Engineer: The target is the RTX toxin-activating lysine-acyltransferase from Acinetobacter.

Target sequence: MNIGNISLIAPSHYPSEHWSEAEVLGSFMWLWQYVPNLKDAPLSYLMTRVVPFLQHRQFAVFIENNRVVGYVSWAFLNAETEKKYIKNQGLPMPVYEWNSGDRLWIIDWFAPFGHSKMMSKIVVGELFPLACMSSLYHRGKKTGLKVKRFKGNQVALKDFQQWQNLLLTNNKF

Starting binder: SYGRLYVEAGLIANQVRRIQKRNPPSPELDEAVDRFNAGLRRFREARRRGAPPSELRPLIDELARLAEDVRRAA

Here is the predicted structure of the unmutated complex.
Amino acid sequence: MNIGNISLIAPSHYPSEHWSEAEVLGSFMWLWQYVPNLKDAPLSYLMTRVVPFLQHRQFAVFIENNRVVGYVSWAFLNAETEKKYIKNQGLPMPVYEWNSGDRLWIIDWFAPFGHSKMMSKIVVGELFPLACMSSLYHRGKKTGLKVKRFKGNQVALKDFQQWQNLLLTNNKF
Amino acid sequence: SYGRLYVEAGLIANQVRRIQKRNPPSPELDEAVDRFNAGLRRFREARRRGAPPSELRPLIDELARLAEDVRRAA
């Protein structure tokens, strides 16, 4: 799929387009070498981070001028798995848990060459224009990960606010 | 799945927008797009009410049919 100057590999969104598991895995590993915490990680840990999203087709690879410039991965969690994911601060989970329910979470976001703003536009405009979603992010130097909530471009602000309110209410049930 | 239905609906809506951008305006195309937008409003209203997946699935199937009408009118 082409969006301006960006080629996008996202099999769950464009199922008729050709793609290669080996090429996508190579693209993930290529980007990891530019991330200090990942370049020294054992291969088994890196595969744990990637294989579930490859198997579920819950990823997008961003290519500019025939160069892999970033990727994003996501999960669909049930309420119980969501609580575990937050409590464990984003530690790896078994393959099936990343596709356990209906709550959309952005899991990995890698843009080592400065493409995060372009990737954000595609995520909220092309991948998830009508969805609401969550992610974990660092808020400060000492504080653990925090939950961030955000919306696709075609979600009205009042609908987004209602969704956030329903999350608080549903957590009581 | 419920979150997947929202992702699917978004893909259909983006397909219609691309068709509309890539083609000259015509009465037939404009009418097909208006019917699609009416269907999209029904989907968004059901989402606002917290409709279950069993109610959302037929609305998305209708969006897919209306999107095909847009393609044919182009």

Analyst: Every structure and outcome here is computed, and none is measured.

Engineer: What does Tyr2→Leu + Gly10→Ser + Arg18→Tyr do to the binder? On the target, Tyr2 rests against Asp102, Gly10 grazes Pro129 and Leu130, and Arg18 salt-bridges Glu126.

Analyst: Predicted binding is weaker. The binder shifts, with Leu2, Ser10 and Tyr18 hydrogen-bonding to target Asp102, Leu130 and Glu17, respectively. These bonds may not make up for the lost salt bridge.

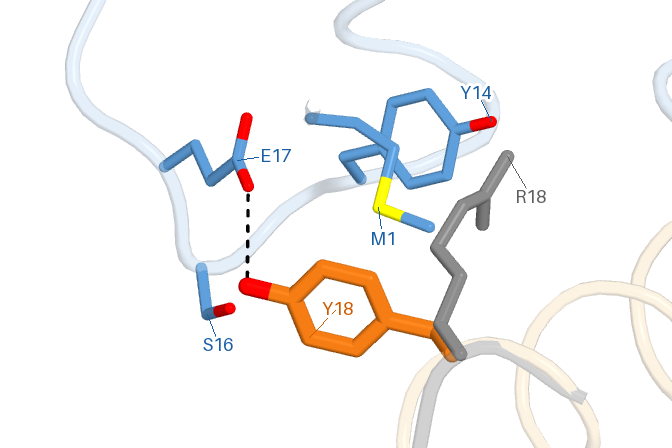
Arg18→Tyr near target Met1, Tyr14 and Glu17, with the old side chain gray, the new one orange and target residues blue. Dashes in these pictures mark polar contacts in a single prediction; the description keeps to bonds found in a majority of the models.

Engineer: And Ala13→Val + Asn14→Asp + Arg17→Met? Asn14 hydrogen-bonds to target Gln154 and the Gly125 and Glu126 backbone; the other two brush Gln154.

Analyst: The variant ranks far lower, with no reliable placement. Aspartate cannot donate hydrogen bonds as asparagine does and may repel target Glu126, though its effect is not isolated.

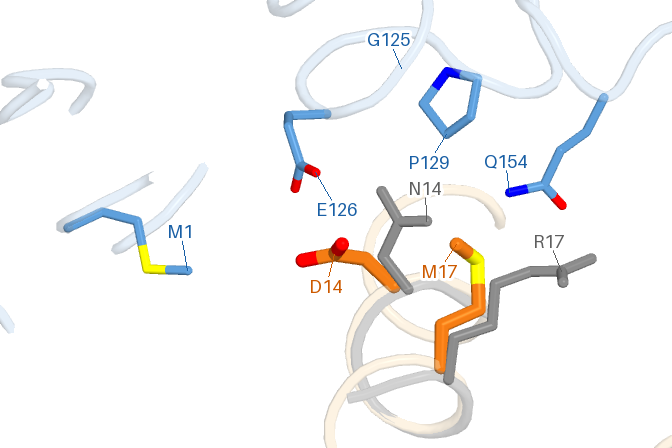
Asn14→Asp and Arg17→Met overlaid on the earlier pose, near target Gly125, Glu126 and Gln154.

Engineer: What about Ser1→Glu + Gly3→Asn + Val7→Thr? Ser1 has no lasting contact, Gly3 grazes target Phe76, and Val7 leans on target His13.

Analyst: This is predicted to impair binding. Asn3 gains a hydrogen bond to target Trp74, and Thr7 meets target Ser12 and His13. Burying polar groups may cost more than these contacts return.

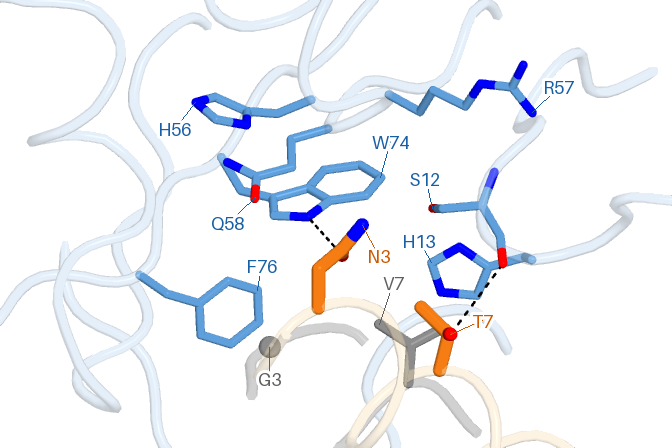
Gly3→Asn and Val7→Thr near target His13, Trp74 and Phe76.

Engineer: How does Ser1→Pro + Leu40→Gln fare? Ser1 is free, and Leu40 just reaches target Leu130.

Analyst: Predicted binding is essentially unchanged. Pro1 stays free and Gln40 only skims target Gln154, suggesting both are peripheral in this pose.

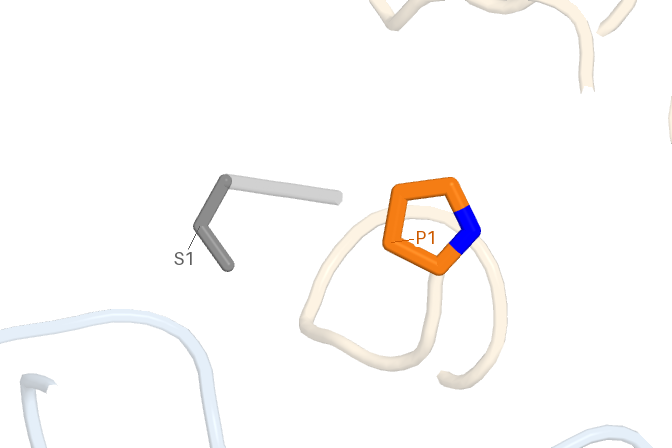
Ser1→Pro, with no target residue close enough to draw.

Engineer: Consider Leu11→Asn + Phe43→Trp + Arg44→Tyr. Leu11 sits against target His13. In the second helix, Phe43 grazes target Leu130, and Arg44 target Gln154 and Asp159.

Analyst: It ranks about level with the start. Asn11 hydrogen-bonds to the target's His13 backbone, while Trp43 and Tyr44 settle against its Leu130 and Asp159, with no apparent net benefit.

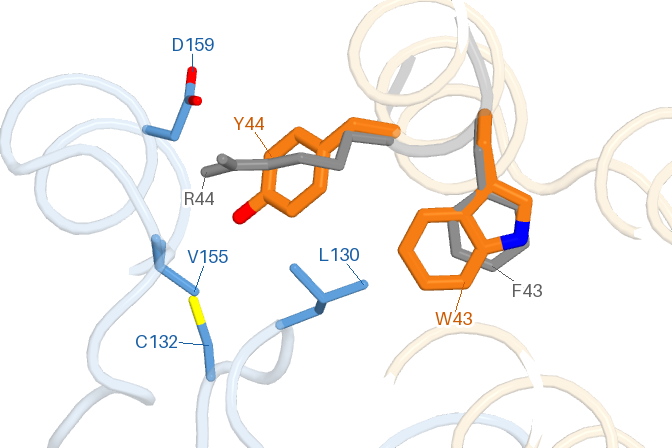
Arg44→Tyr and Phe43→Trp near target Leu130 and Asp159.

Engineer: And Arg4→Leu + Leu11→Tyr + Asn14→Leu? Arg4 has no stable partner, Leu11 meets target His13, and Asn14 bonds to target Gly125, Glu126 and Gln154.

Analyst: Predicted binding is much weaker, and no dependable pose emerges. Leucine's side chain cannot replace Asn14's hydrogen bonds, one plausible cause among three.

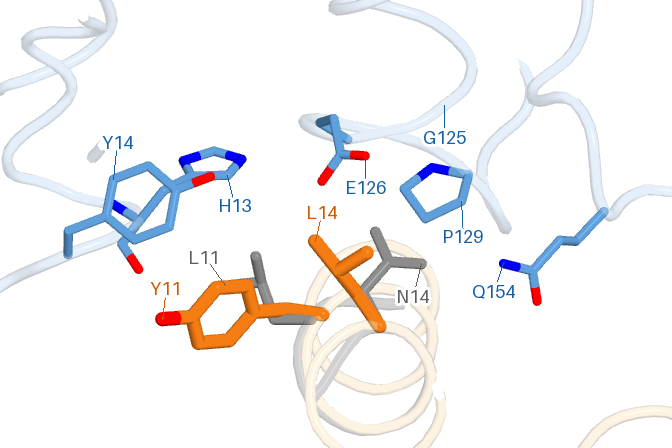
Asn14→Leu and Leu11→Tyr overlaid on the earlier pose, near target His13, Gly125 and Glu126.

Engineer: What of Leu11→Val + Arg44→Lys? Leu11 contacts target His13, and Arg44 lightly touches target Gln154 and Asp159.

Analyst: This ranks higher and becomes the current lead. Val11 keeps the His13 contact, and Lys44 skims target Leu130 and Gln154. The gain may lie elsewhere, as binder Gly3 and Arg4 now hydrogen-bond to the target backbone at Asp102 and Gly101.

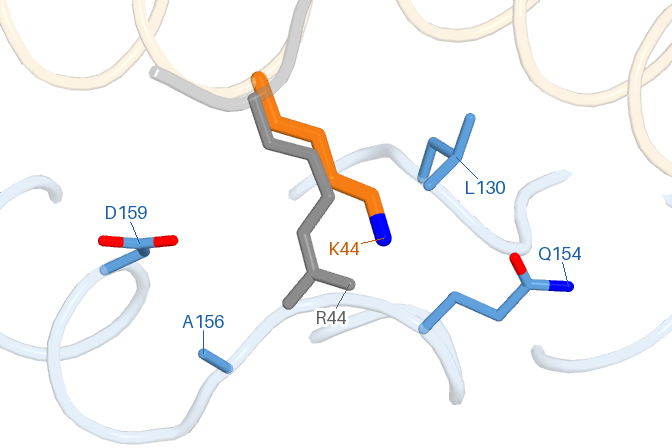
Arg44→Lys near target Leu130, Gln154 and Asp159.

Engineer: From that lead, what about Arg4→Val + Tyr6→Phe + Gly10→Leu? Arg4 now engages target Phe76, Asn99 and Gly101, Tyr6 rests on target Ala131, and Gly10 grazes target Pro129 and Leu130.

Analyst: It is expected to reduce affinity sharply, and placement is uncertain. Valine cannot make arginine's side-chain hydrogen bonds, and leucine may crowd the space beside Gly10.

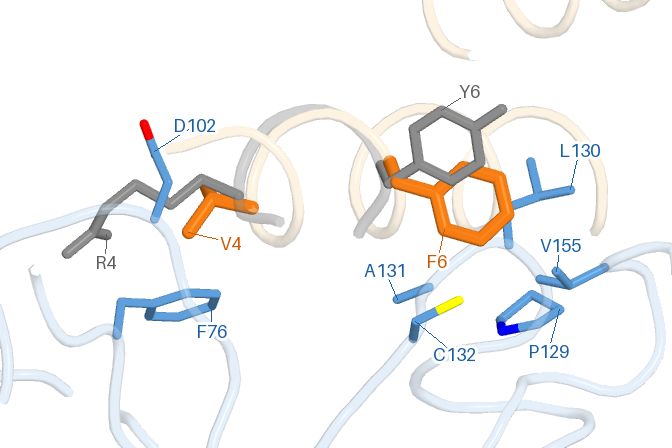
Arg4→Val and Tyr6→Phe overlaid on the earlier pose, near target Phe76, Asp102 and Ala131.

Engineer: And Val7→Ala + Arg18→Asn + Lys44→Arg? On the target, Val7 lies against Phe76 and Phe128, Arg18 meets Met1 and pairs with Glu126, and Lys44 skims Leu130 and Gln154.

Analyst: Predicted binding is greatly reduced. Arg44 bonds to target Gln154, but binder positions 18 and 48 lose their salt bridges. Ala7 also offers the two aromatic rings less surface, which probably adds to the cost.

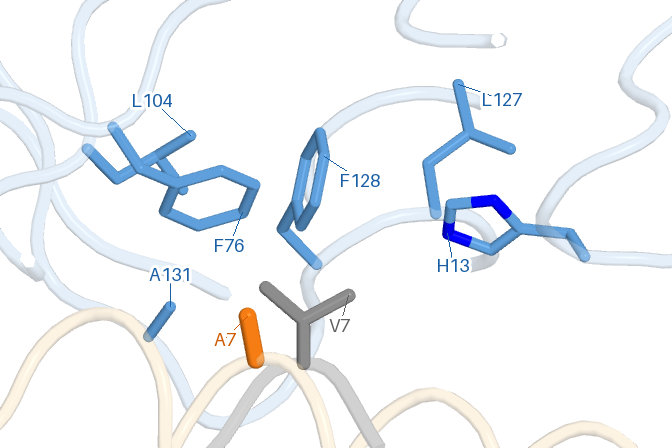
Val7→Ala near target His13, Phe76 and Phe128.

Engineer: How about Tyr6→Asp + Ala9→Glu + Lys44→Arg? Tyr6 contacts target Ala131, while Ala9 and Lys44 both brush target Leu130.

Analyst: The ranking hardly moves. Asp6 still meets target Ala131, and Glu9 lies against target Leu130, so the ring at position 6 seems dispensable. Binder Arg48 loses its salt bridge here too.

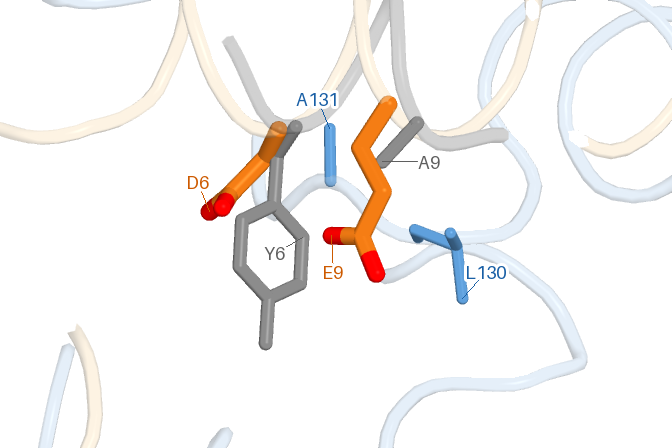
Tyr6→Asp and Ala9→Glu beside target Leu130 and Ala131.

Engineer: What happens with Leu40→Phe + Arg47→Leu + Arg48→His? Leu40 and Arg47 lightly touch the surface around target Leu130, and Arg48 salt-bridges target Asp159.

Analyst: The variant ranks far below the current lead, without a trustworthy pose. Removing two positive charges near that aspartate may contribute.

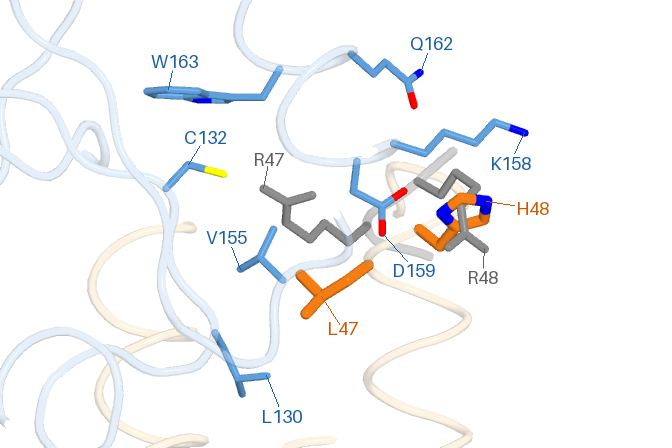
Arg48→His and Arg47→Leu near target Leu130, Val155 and Asp159.

Engineer: And Tyr2→Lys + Arg17→Lys + Arg48→Ser? Tyr2 grazes target Asp102, Arg17 has no steady partner, and Arg48 pairs with target Asp159.

Analyst: Predicted binding is stronger, making this the current lead. Lys2 lies against target Asp102 and bonds to it through the backbone, Lys17 brushes target Gln154, and Ser48 hydrogen-bonds to target Asp159. Lysine may suit the acidic Asp102, but no mutation can be credited alone.

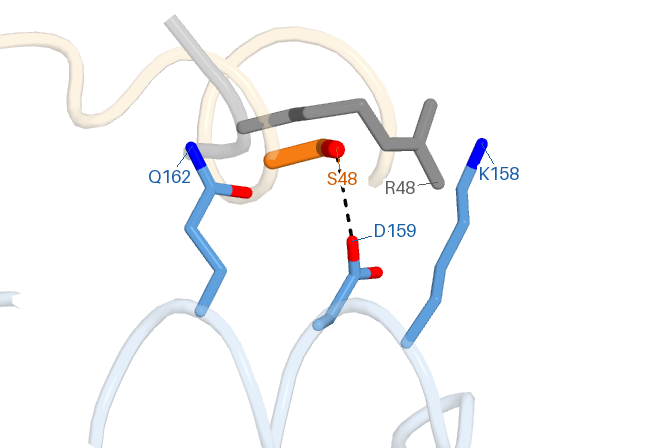
Arg48→Ser near target Lys158, Asp159 and Gln162.

Engineer: Take Arg18→Leu + Arg47→Trp + Ser48→Met. On the target, Arg18 pairs with Glu126, Arg47 bonds to the Leu130 and Gln154 backbone, and Ser48 bonds to Asp159.

Analyst: This is predicted to impair binding severely, leaving no reliable pose. Replacing three polar partners with largely hydrophobic side chains probably loosens both helices from the target.

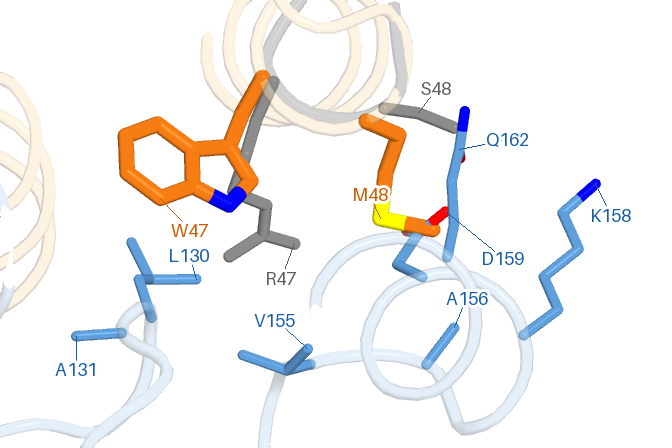
Arg47→Trp and Ser48→Met overlaid on the earlier pose, near target Leu130, Val155 and Asp159.

Engineer: What about Lys2→Arg + Asn14→His + Leu40→Phe? Lys2 holds target Asp102, Asn14 bonds to the target's Gly125 and Glu126 backbone, and Leu40 skims target Leu130 and Gln154.

Analyst: It ranks much lower. The binder shifts, His14 bonds to target Tyr14 and Glu126, and Phe40 meets target Leu130. Each of the binder's first four residues loses a hydrogen bond, which may outweigh those gains.

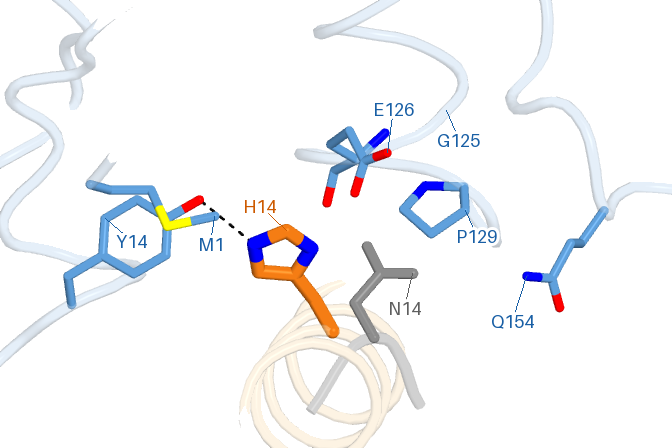
Asn14→His near target Tyr14, Gly125 and Glu126.

Engineer: And Ser1→Gly + Val7→Ile? Ser1 now bonds to target Gly101 and Asp102, and Val7 sits against target Phe76 and Phe128.

Analyst: Predicted binding is far weaker. Ile7 additionally reaches target His13, but Ser1's bonds disappear, as does Gly3's to target Asp102. A looser N-terminus or crowding at position 7 could be responsible.

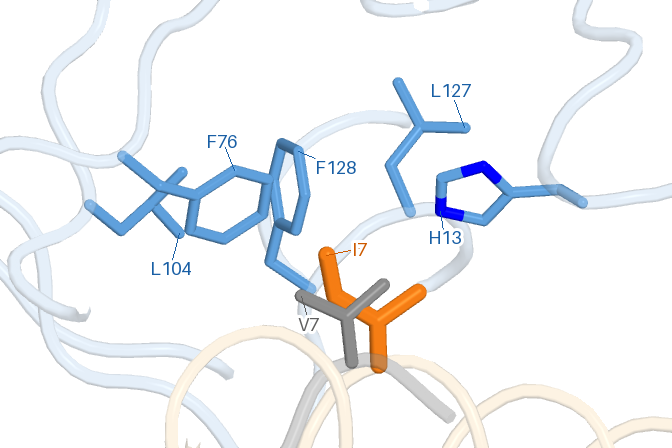
Val7→Ile near target His13, Phe76 and Phe128.

Engineer: How does Lys17→Ile + Ser48→Lys compare? Lys17 brushes target Gln154, and Ser48 bonds to target Asp159.

Analyst: It is expected to reduce affinity greatly. Ile17 stays marginal, while Lys48 salt-bridges target Asp159 but sits near target Lys158. Repulsion may matter, although an earlier lead accommodates arginine here. Binder Gly3, Tyr6 and Lys44 also lose contacts.

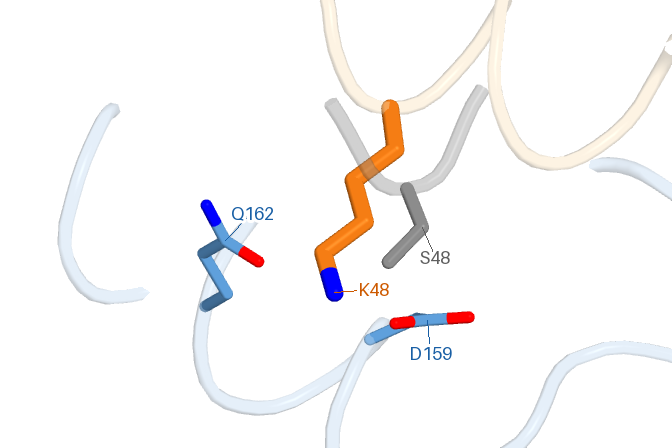
Ser48→Lys near target Asp159 and Gln162.

Engineer: What about Val11→Ile + Asn14→Ser + Phe43→Leu? On the target, Val11 meets His13, Asn14 bonds to the Gly125 and Glu126 backbone, and Phe43 grazes Leu130.

Analyst: Predicted binding is improved, and this becomes the current lead. In a shifted pose, Ile11 keeps target His13, Ser14 bonds to target Tyr14 and the Glu126 backbone, and Leu43 has no lasting contact. Binder Gln15 gains a bond to the His13 backbone. A smaller hydrogen-bond donor at 14 may let the helix reseat, though the mutations are not separated.

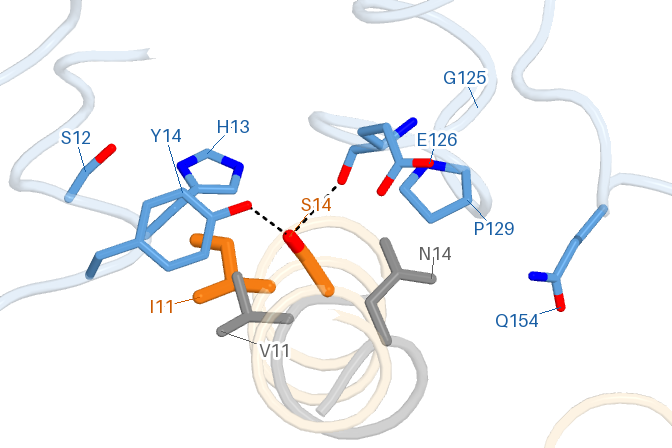
Asn14→Ser and Val11→Ile near target His13, Tyr14 and Glu126.

Engineer: Which design is best overall?

Analyst: That one, which ranks far above the start and has a confidently predicted interface. It carries Tyr2→Lys + Leu11→Ile + Asn14→Ser + Arg17→Lys + Phe43→Leu + Arg44→Lys + Arg48→Ser.

Final sequence: SKGRLYVEAGIIASQVKRIQKRNPPSPELDEAVDRFNAGLRRLKEARSRGAPPSELRPLIDELARLAEDVRRAA

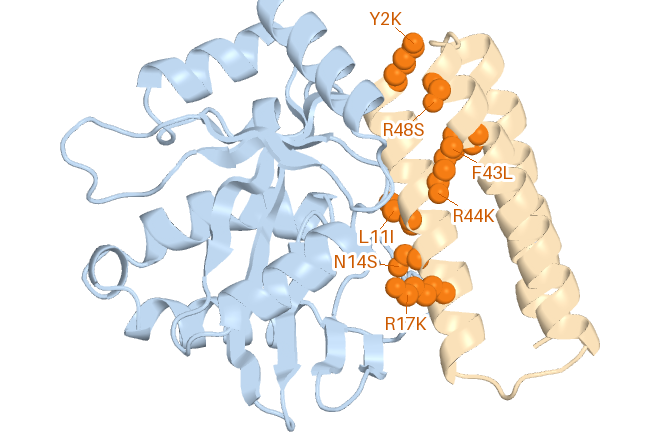
The final complex, with the target pale blue, the binder pale orange and side chains that differ from the start as orange spheres.

Engineer: So what does this target want from a binder?

Analyst: The predictions favor an N-terminus whose backbone hydrogen-bonds to target Asp102, with Arg4 reaching target Phe76, Asn99 and Gly101. Along the first helix, they favor valine at 7 against target Phe76 and Phe128, a branched hydrophobic residue at 11 against target His13, and a small hydrogen-bond donor at 14. Positive side chains at 17, 18 and 22 complement target Glu126 and Glu17. On the second helix, they favor Lys44 and Arg47 beside target Gln154 and Leu130, with serine sufficient at 48.

They disfavor variants with aspartate, leucine or histidine at 14, or with Val7, Arg18 or Arg47 replaced, though each of those mutations comes with others. Added contacts alone do not ensure stronger predicted binding.